# Changing a minibinder against an archaeal flavin reductase-like protein

The target is a flavin reductase-like domain-containing protein from Archaea.

Target sequence: MEHVERSIWLNGILSPRPVVVAGTHGDDDARNFAPLSSVMQVSTSPPYLIASLSIHKDKRPRDTLQNLRSTGKVFLNVMPPTPRGAAIVDETATPLPFGEDEGALLEMETVQGQNLLLKEAVAAVEASFVEEHKLPDAVATLVVLRVEAVWFSSTTVPSGGLNVLCQHGRDDMTPSPQGWTQRVLKHYGPV

Starting binder: MKRAAAFMAALLQVVKGDGFIVVDITILHKYLEKNSGDGDVDEDAEEIIEEVDEFVDKVPGLSEKEKELAKEIIRSFIESFYRR

The two are predicted to dock like this:
């Protein structure tokens, strides 16, 4: 089974996954926005997340990873589960020259006073960089993030949790699944 | 009592003009660590939730929907903290 075929199988089995747009600052406060679907909460106290970020994309660190290493800060923008939200995520996957302000080039509207928070996000996680762990023989590193604040839009519906944009398989985006209320987990609700 | 009020004022902020609310998780986590005593965990969680709910109800400039959302997010974090 070829590497691509194994990736298709794993992505299908481990779907759906929330997708976020990671906002970071680089040199001269240039903004980078990139899609990320590898974020997972691994601790609530302390409030830690993990994510996988590429080390050597095209013989250079990913802009997100380089910015995170240098500034220690990231906004994880949660996009609405709509065609518009999916289009924004897809557009942030567009390769741009390193050091360019992606927010300006892609005309991303941001919240006043926080230019890493997309105006169209339903919520965002403001996080700080804690550490990274190299993975043996991999082109990715595991980063540990600490949740510093949660930002949420006043238009967000709180009943049973956020309905968020997810990645399904390799190339598809879906809303979060609708399901049933579990008796044991009722107090926490679906994600 | 005075410290609780200052803590609560720092916990929740409204971003004017863009319709965002910010819950400071770092401040909340520090408060819970200081106040996670040797008492009944369920009673401690309920007491803090009631205190936060009363504070959120008094924050000026929040709509009823914004208050409800803020309470749900903060309550969810408090409950997760005490369940560990």
């Amino acid at each position: 089974m070829e590497h691509v075929e194994r990736s298709i199988w794993l992505n299908g089995i481990l779907s759906p996954r929330p997708v976020v747009v990671a906002g970071t600052h680089g040199d001269d406060d240039a903004r980078n926005f990139a899609p990320l679907s590898s974020v997972m909460q691994v601790s609530t106290s302390p409030p830690y997340l993990i994510a996988s970020l590429s080390i050597h994309k095209d013989k250079r660190p990913r802009d997100t990873l380089q910015n995170l290493r240098s500034t220690g800060k990231v906004f994880l923008n949660v996009m609405p589960p709509t065609p518009r939200g999916a289009a924004i995520v897809d557009e942030t996957a567009t390769p741009l020259p390193f050091g360019e302000d992606e927010g300006a080039l892609l005309e991303m509207e941001t919240v006043q006073g926080q230019n890493l928070l997309l105006k169209e996000a339903v919520a965002a996680v403001e996080a700080s960089f804690v550490e990274e762990h190299k993975l043996p023989d991999a082109v990715a590193t595991l980063v540990v993030l600490r949740v510093e604040a949660v930002w949420f839009s006043s238009t967000t519906v709180p009943s049973g949790g956020l309905n968020v944009l997810c990645q399904h398989g390799r190339d598809d985006m879906t809303p979060s699944p609708q399901g049933w209320t579990q008796r044991v987990l009722k107090h926490y609700g679906p994600v | 009592m005075k410290r609780a009020a200052a803590f609560m004022a720092a916990l929740l902020q409204v971003v004017k003009g863009d319709g965002f609310i910010v819950v400071d998780i770092t401040i909340l986590h520090k408060y819970l660590e200081k106040n996670s005593g040797d008492g009944d965990v369920d009673e401690d969680a309920e007491e803090i939730i009631e205190e936060v709910d009363e504070f959120v109800d008094k924050v000026p400039g929040l709509s009823e929907k914004e208050k409800e959302l803020a309470k749900e997010i903060i309550r969810s974090f408090i409950e997760s903290f005490y369940r560990r």

All structures here are computed, and every verdict on binding is a prediction drawn from a modeled interface, not a measurement.

Variant 1. The changes are V23F, I25L, E68D and S76V. In the starting binder, Val23 pairs its backbone with target Val150 and touches Phe152, while Ile25 rests against target Pro47, Val147, Ala149 and Val150. Glu68 and Ser76 have no steady partner. Introducing these changes is predicted to lower binding, so the start remains the running best. Phe23 adds packing on target Val150, but Leu25 keeps only Val150 among its packing partners, suggesting that isoleucine's branching fits better.

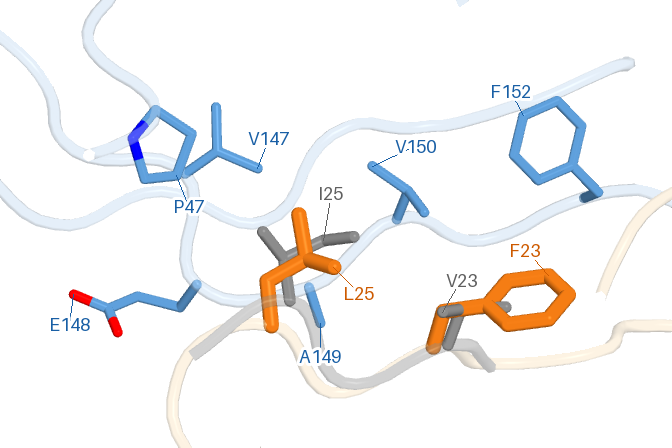
I25L and V23F near target Pro47, Val150 and Phe152, with old side chains gray, new ones orange and target residues blue. Here and below, any dashes link polar atoms that lie close in one sampled model; only those that persist from model to model count as bonds in the text.

Variant 2. Next come V23I, D44V and S80D. Binder Val23 touches target Phe152, Ser80 touches target Thr44, and Asp44 makes no steady contact. At first look, the set seems to help predicted binding, and it becomes the running best. Ile23 keeps its backbone pairing and now packs on target Val150, as does binder Phe77, while Asp80 only grazes Thr44. Better coverage of a nonpolar patch may explain the gain, though no change is tested alone.

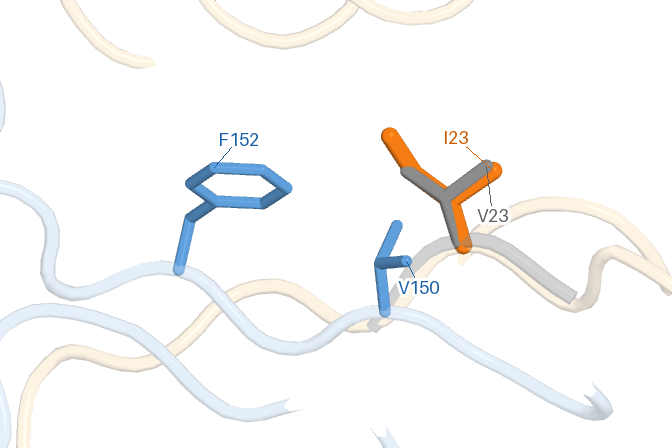
V23I beside target Val150 and Phe152.

Variant 3. This variant combines D18Y, F20Q, I23M and I73Y. Binder Asp18 forms a salt bridge with target Lys119, and Phe20 nestles among target Val111, Leu117 and Trp151. Ile23 and Ile73 touch target Val150 and Phe152, respectively. Predicted binding strength is far lower than for the running best, and no reliable bound arrangement emerges. Removing both a charge pair and a well-packed ring is a plausible cause.

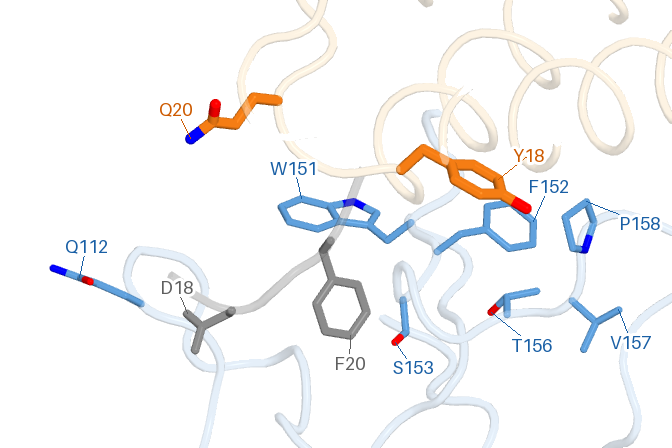
F20Q and D18Y laid onto the earlier design's pose, near target Gln112, Trp151 and Phe152.

Variant 4. The changes are T26P, H29E and E79F. Binder Thr26 hydrogen-bonds to target Glu148, including backbone to backbone. His29 bonds to target Ser45 and Arg146, and Glu79 has no steady partner. In the modeled complex, the combination reduces affinity. Glu29 gains a salt bridge with target Arg146, but Pro26 merely leans on Glu148. Proline has no backbone NH to donate, so the lost hydrogen bonding is the likeliest cost.

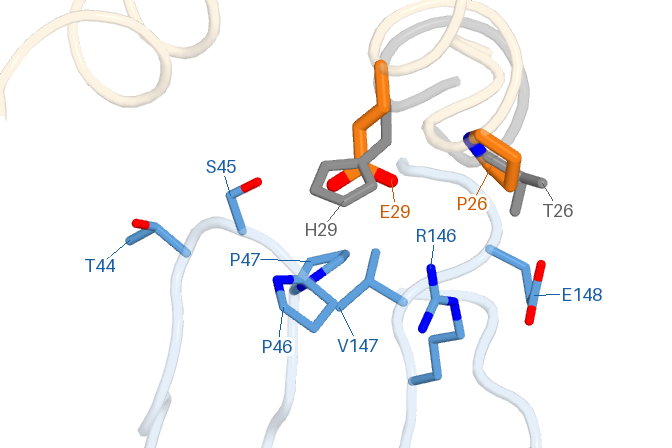
H29E and T26P near target Ser45, Pro47, Arg146 and Glu148.

Variant 5. Here the changes are D18E, I21A, V22K and L69F. Binder Asp18 pairs with target Lys119, Ile21 with the backbone of target Phe152, and Val22 lies on target Trp151. Leu69 only brushes the region around target Phe152. Introducing the set is expected to raise binding, and it becomes the running best. Glu18 and Ala21 preserve those pairings, Lys22 stretches across target Ala149 and Trp151, and Phe69 packs on target Phe152, Val157 and Leu162. The larger ring probably fills a nonpolar space that leucine hardly reached, although the credit is shared.

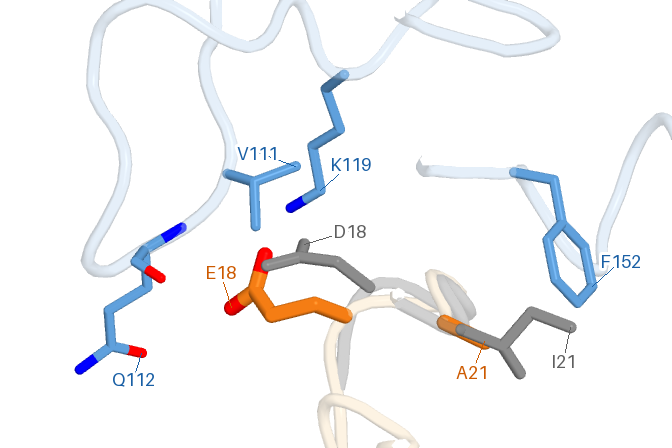
D18E and I21A with target Val111, Gln112, Lys119 and Phe152.

Variant 6. This variant carries E18R, F20Y, A21Q and F69R. Binder Glu18 pairs with target Lys119, Phe20 packs on target Val111 and Leu117, and Ala21 and Phe69 both touch target Phe152. On a quick reading, predicted binding suffers badly, and the model finds no dependable placement for the binder. Arg18 would put a positive charge near target Lys119, and Arg69 would bring one to a nonpolar patch. Either could be responsible.

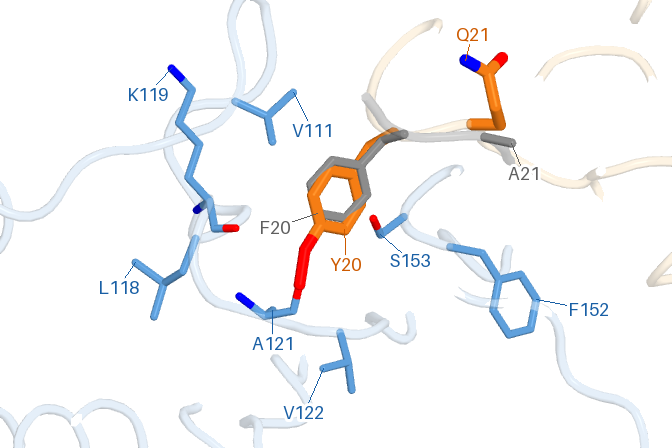
F20Y and A21Q near target Val111, Lys119, Ala121 and Phe152.

Variant 7. The changes are V15I, E18L, A70G and E79F. Binder Val15 skims target Val111 and Trp151, Glu18 bridges to target Lys119, Ala70 touches target Phe152, and Glu79 has no steady contact. Computed binding strength falls far below that of the running best. Leu18 still touches target Val111 but loses the salt bridge and the hydrogen bond to Gln112. Gly70 loses its contact and may also loosen its helix, since glycine makes the backbone flexible.

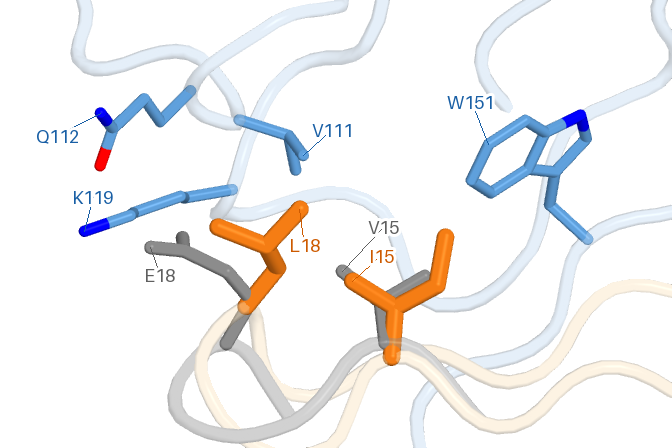
E18L and V15I near target Val111, Gln112, Lys119 and Trp151.

Variant 8. A21L and K22W enlarge neighbors on the binder's pairing strand. Ala21 touches target Phe152, and Lys22 covers target Ala149 and Trp151. For the complex, the predicted result is a large loss of affinity. Both new residues keep the same partners, but binder Glu66 and Ala70 lose their packing on target Phe152. The added bulk may hold their helix away, though the contacts do not fully explain so large a drop.

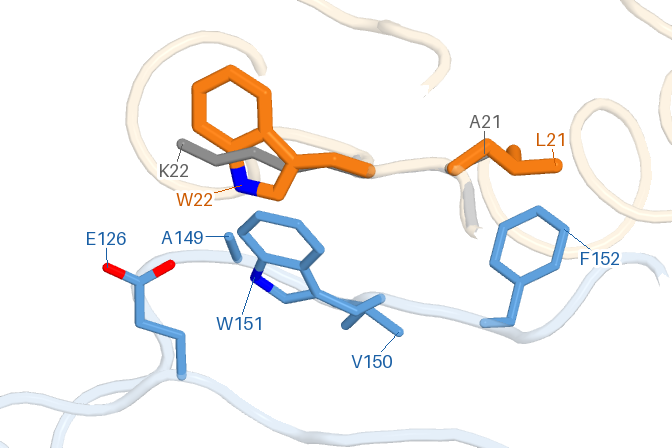
K22W and A21L against target Ala149, Trp151 and Phe152.

Variant 9. The changes are V15A and F69H. Binder Val15 is only lightly engaged, whereas Phe69 packs on target Phe152, Val157 and Leu162. Introducing the pair is predicted to lower binding sharply. The binder shifts, and His69 hydrogen-bonds to the backbone of target Ser153 and Thr156, keeping Phe152 but leaving Val157 and Leu162. These polar bonds apparently cannot replace the nonpolar packing.

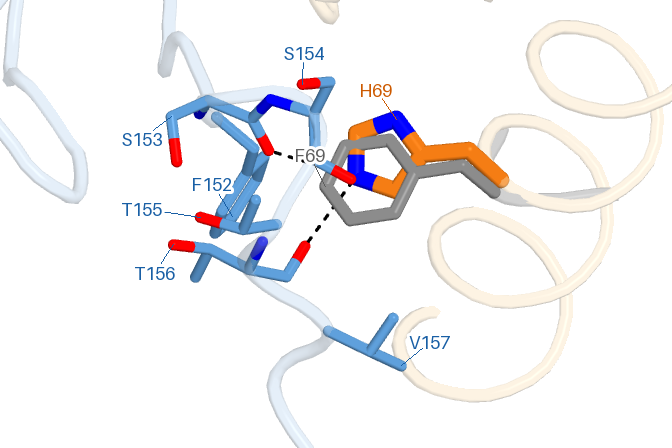
F69H near target Phe152, Ser153 and Thr156, with the old binder laid onto the new pose.

Variant 10. F69K comes with D80S. Binder Phe69 covers the patch around target Phe152, and Asp80 touches target Thr44. A first look suggests that the pair greatly hurts predicted binding. Lys69 turns to the backbone of target Ser154 and Thr156, and Ser80 has no steady contact. As with histidine, a polar side chain at 69 gives up nonpolar packing, making it the likelier cause.

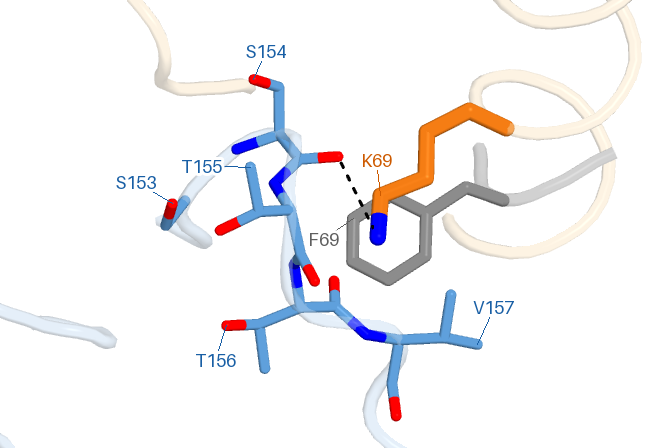
F69K near target Ser154, Thr156 and Val157, with the old binder laid onto the new pose.

Variant 11. This variant pairs H29E with E66Q. Binder His29 now only grazes target Ser45 and Pro46, while Glu66 lies against target Phe152, Ser154 and Val157. Predicted binding strength is higher than for the running best, and both changes are carried forward. Glu29 forms a salt bridge with target Arg146, and Gln66 hydrogen-bonds to the backbone of target Ser153. Unlike a carboxylate, glutamine's amide can donate to a backbone carbonyl, which may help here. H29E also appeared in variant 4, so that loss probably came from its companions.

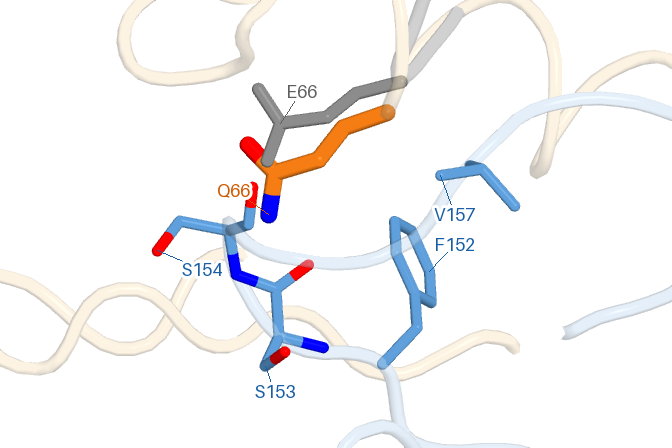
E66Q beside target Phe152, Ser153, Ser154 and Val157.

Variant 12. The changes are F20Y, K22I and E72Q. Binder Phe20 sits among target Val111, Leu117, Lys119 and Ala121, Lys22 spans target Ala149 and Trp151, and Glu72 contacts target Ser159. In the modeled complex, these changes reduce affinity. Tyr20 gains hydrogen bonds to the backbone of target Leu118, Lys119 and Ala121, but binder Glu18 loses its salt bridge. Ile22 no longer reaches target Ala149, and Gln72 keeps its bond to Ser159 without the packing. These losses seem to outweigh the new bonds.

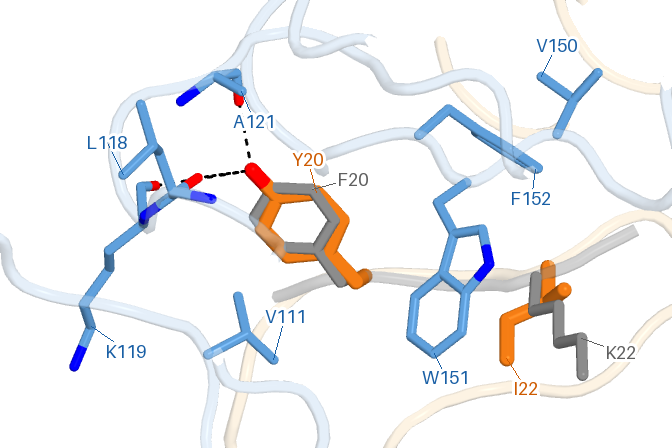
F20Y and K22I near target Leu118, Lys119, Ala121 and Trp151.

Variant 13. A21G, I23V and F77L each shrink a side chain. Binder Ala21 and Ile23 touch target Phe152, and Phe77 touches target Pro47. Introducing them is predicted to leave binding about the same, and the running best stays. Gly21 and Val23 lose their packing but keep their backbone hydrogen bonds, while Leu77 only brushes target Thr44. Binder Leu62 now touches target Phe152, perhaps compensating. At 21 and 23, backbone pairing appears to matter more than side-chain packing.

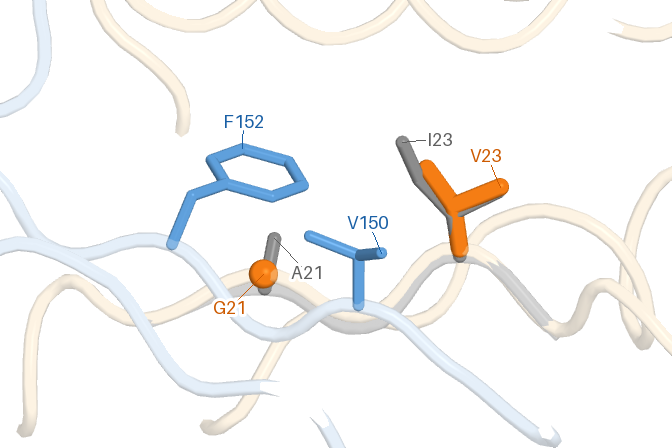
I23V and A21G beside target Val150 and Phe152.

Variant 14. The changes are L12T, E18Q, D24N and I25V. Binder Leu12 touches target Phe152, and Glu18 pairs with target Lys119. Ile25 packs on target Glu148 and Ala149, which Asp24 only skims. At a glance, predicted binding takes a heavy loss. Asn24 and Val25 keep similar contacts, but Thr12 loses its partner and neutral Gln18 cannot form the salt bridge. Every variant that removes the acid at 18 fares badly, which suggests that the charge matters, though each carries other changes.

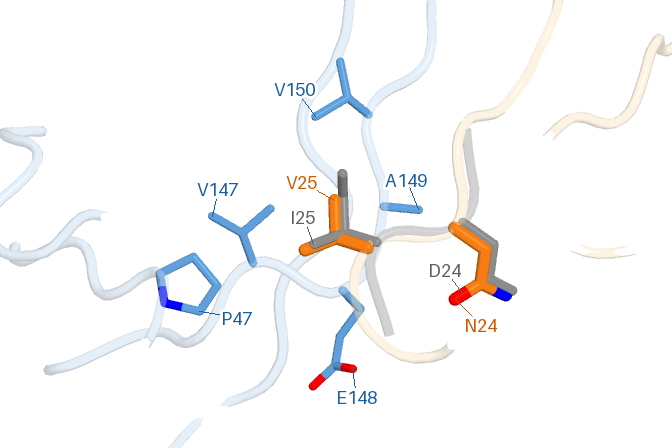
I25V and D24N near target Val147, Glu148 and Ala149.

Variant 15. This variant combines T26K, E29M and Q66V. Binder Thr26 pairs with the backbone of target Glu148, Glu29 with target Arg146, and Gln66 with the backbone of target Ser153. Binding strength is predicted to be lower than for the running best. Lys26 keeps the backbone bond. Met29 packs on target Ser45 and Pro47, and Val66 on target Phe152, Ser154 and Val157, but both give up their polar links. Packing seems a poor substitute at these positions.

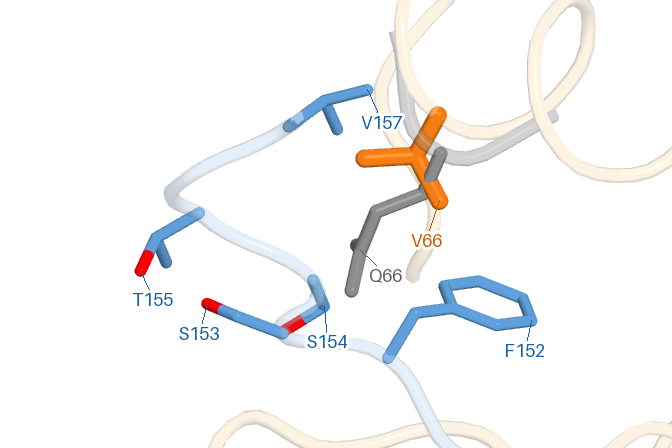
Q66V beside target Phe152, Ser153, Ser154 and Val157.

Variant 16. The changes are F20W, A21T and K65N. Binder Phe20 occupies the site by target Val111 and Leu117, Ala21 touches target Phe152, and Lys65 touches target Pro158. For the complex, the expected effect is reduced affinity. Trp20 reaches further, to target Val122, Ala123 and Trp151, while Thr21 and Asn65 keep their partners. Binder Leu12 loses target Phe152. Crowding is possible, but the contacts offer no clear explanation.

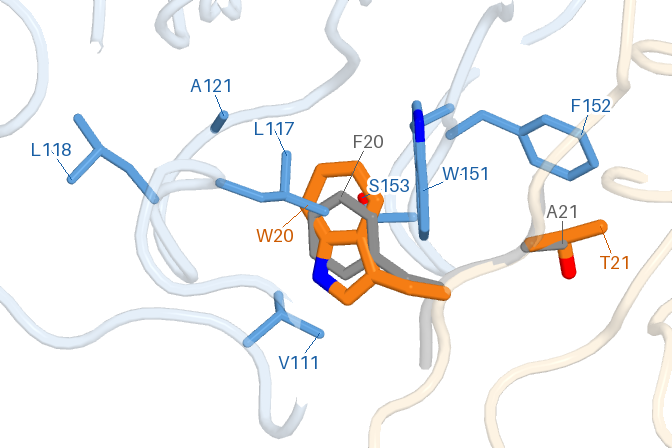
F20W and A21T among target Val111, Leu117, Trp151 and Phe152.

Variant 17. Here L12F joins K22Q, F81L and R84K. Binder Leu12 touches target Phe152, and Lys22 covers target Ala149 and Trp151. Arg84 hydrogen-bonds to target Ser45, which Phe81 grazes. Introducing the set is predicted to lower binding greatly. Gln22 keeps its partners and Leu81 packs on Ser45, but Phe12 has no steady contact and Lys84 loses the hydrogen bond. Binder Gln66 and Asp80 lose hydrogen bonds too, so the damage may be spread across the interface.

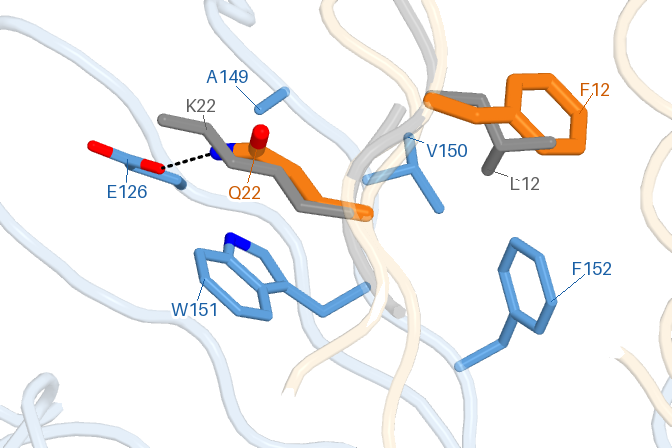
K22Q and L12F near target Ala149, Trp151 and Phe152.

Variant 18. The changes are A70V and F81H. Binder Ala70 lies just within reach of target Phe152, as Phe81 does of target Ser45. On first inspection, the pair seems to hurt predicted binding. Val70 packs on Phe152 and His81 hydrogen-bonds to Ser45, yet binder Leu12, Gln66 and Glu72 lose packing. Valine may crowd its neighbors, and it suits a helix less well than alanine.

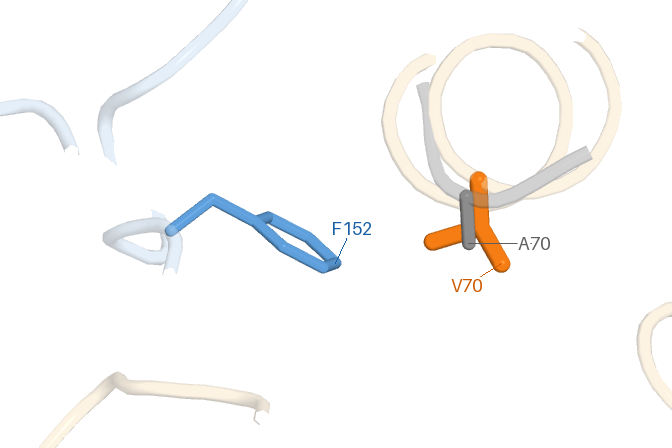
A70V beside target Phe152.

The overall best is variant 11, which carries D18E, I21A, V22K, V23I, H29E, D44V, E66Q, L69F and S80D. It is predicted to bind far better than the start, with a confidently modeled interface.

Final binder: MKRAAAFMAALLQVVKGEGFAKIDITILEKYLEKNSGDGDVDEVAEEIIEEVDEFVDKVPGLSEKQKEFAKEIIRSFIEDFYRR

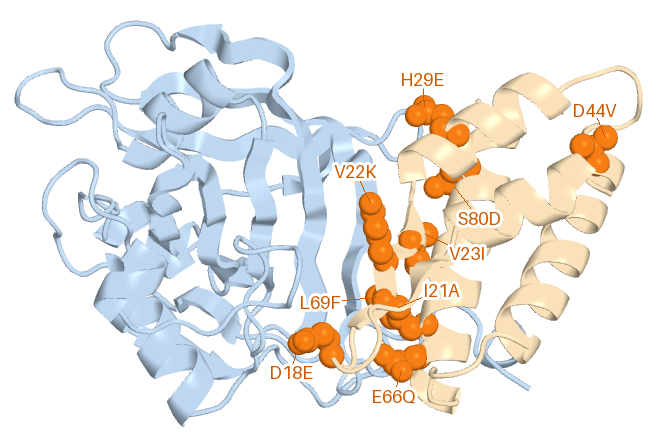
The whole final complex, with the target pale blue, the binder pale orange and side chains that differ from the start as orange spheres.

The predictions favor a binder that pairs its backbone with the target's strand and adjoining loop, with binder residues 19, 21, 23, 25 and 26 running along target Ser154, Phe152, Val150 and Glu148. Around that pairing, they favor phenylalanine at 20, against target Val111 and Leu117, and at 69, against target Phe152 and Leu162. Alanine at 21 and 70, leucine at 12, lysine at 22 and isoleucine at 23 and 25 complete the packing, though smaller residues at 21 and 23 appear tolerated.

Toward the edges, the predictions favor acids at binder 18 and 29, facing target Lys119 and Arg146. They also favor glutamine at 66 for the backbone of target Ser153, with Asp80 and Arg84 reaching target Thr44 and Ser45. They disfavor losing the acid at 18, polar or charged residues at 69, proline at 26, and extra bulk at 20 to 22 or 70. Because every variant combines changes, these preferences remain inferences, best supported where several variants agree, as at 18 and 69.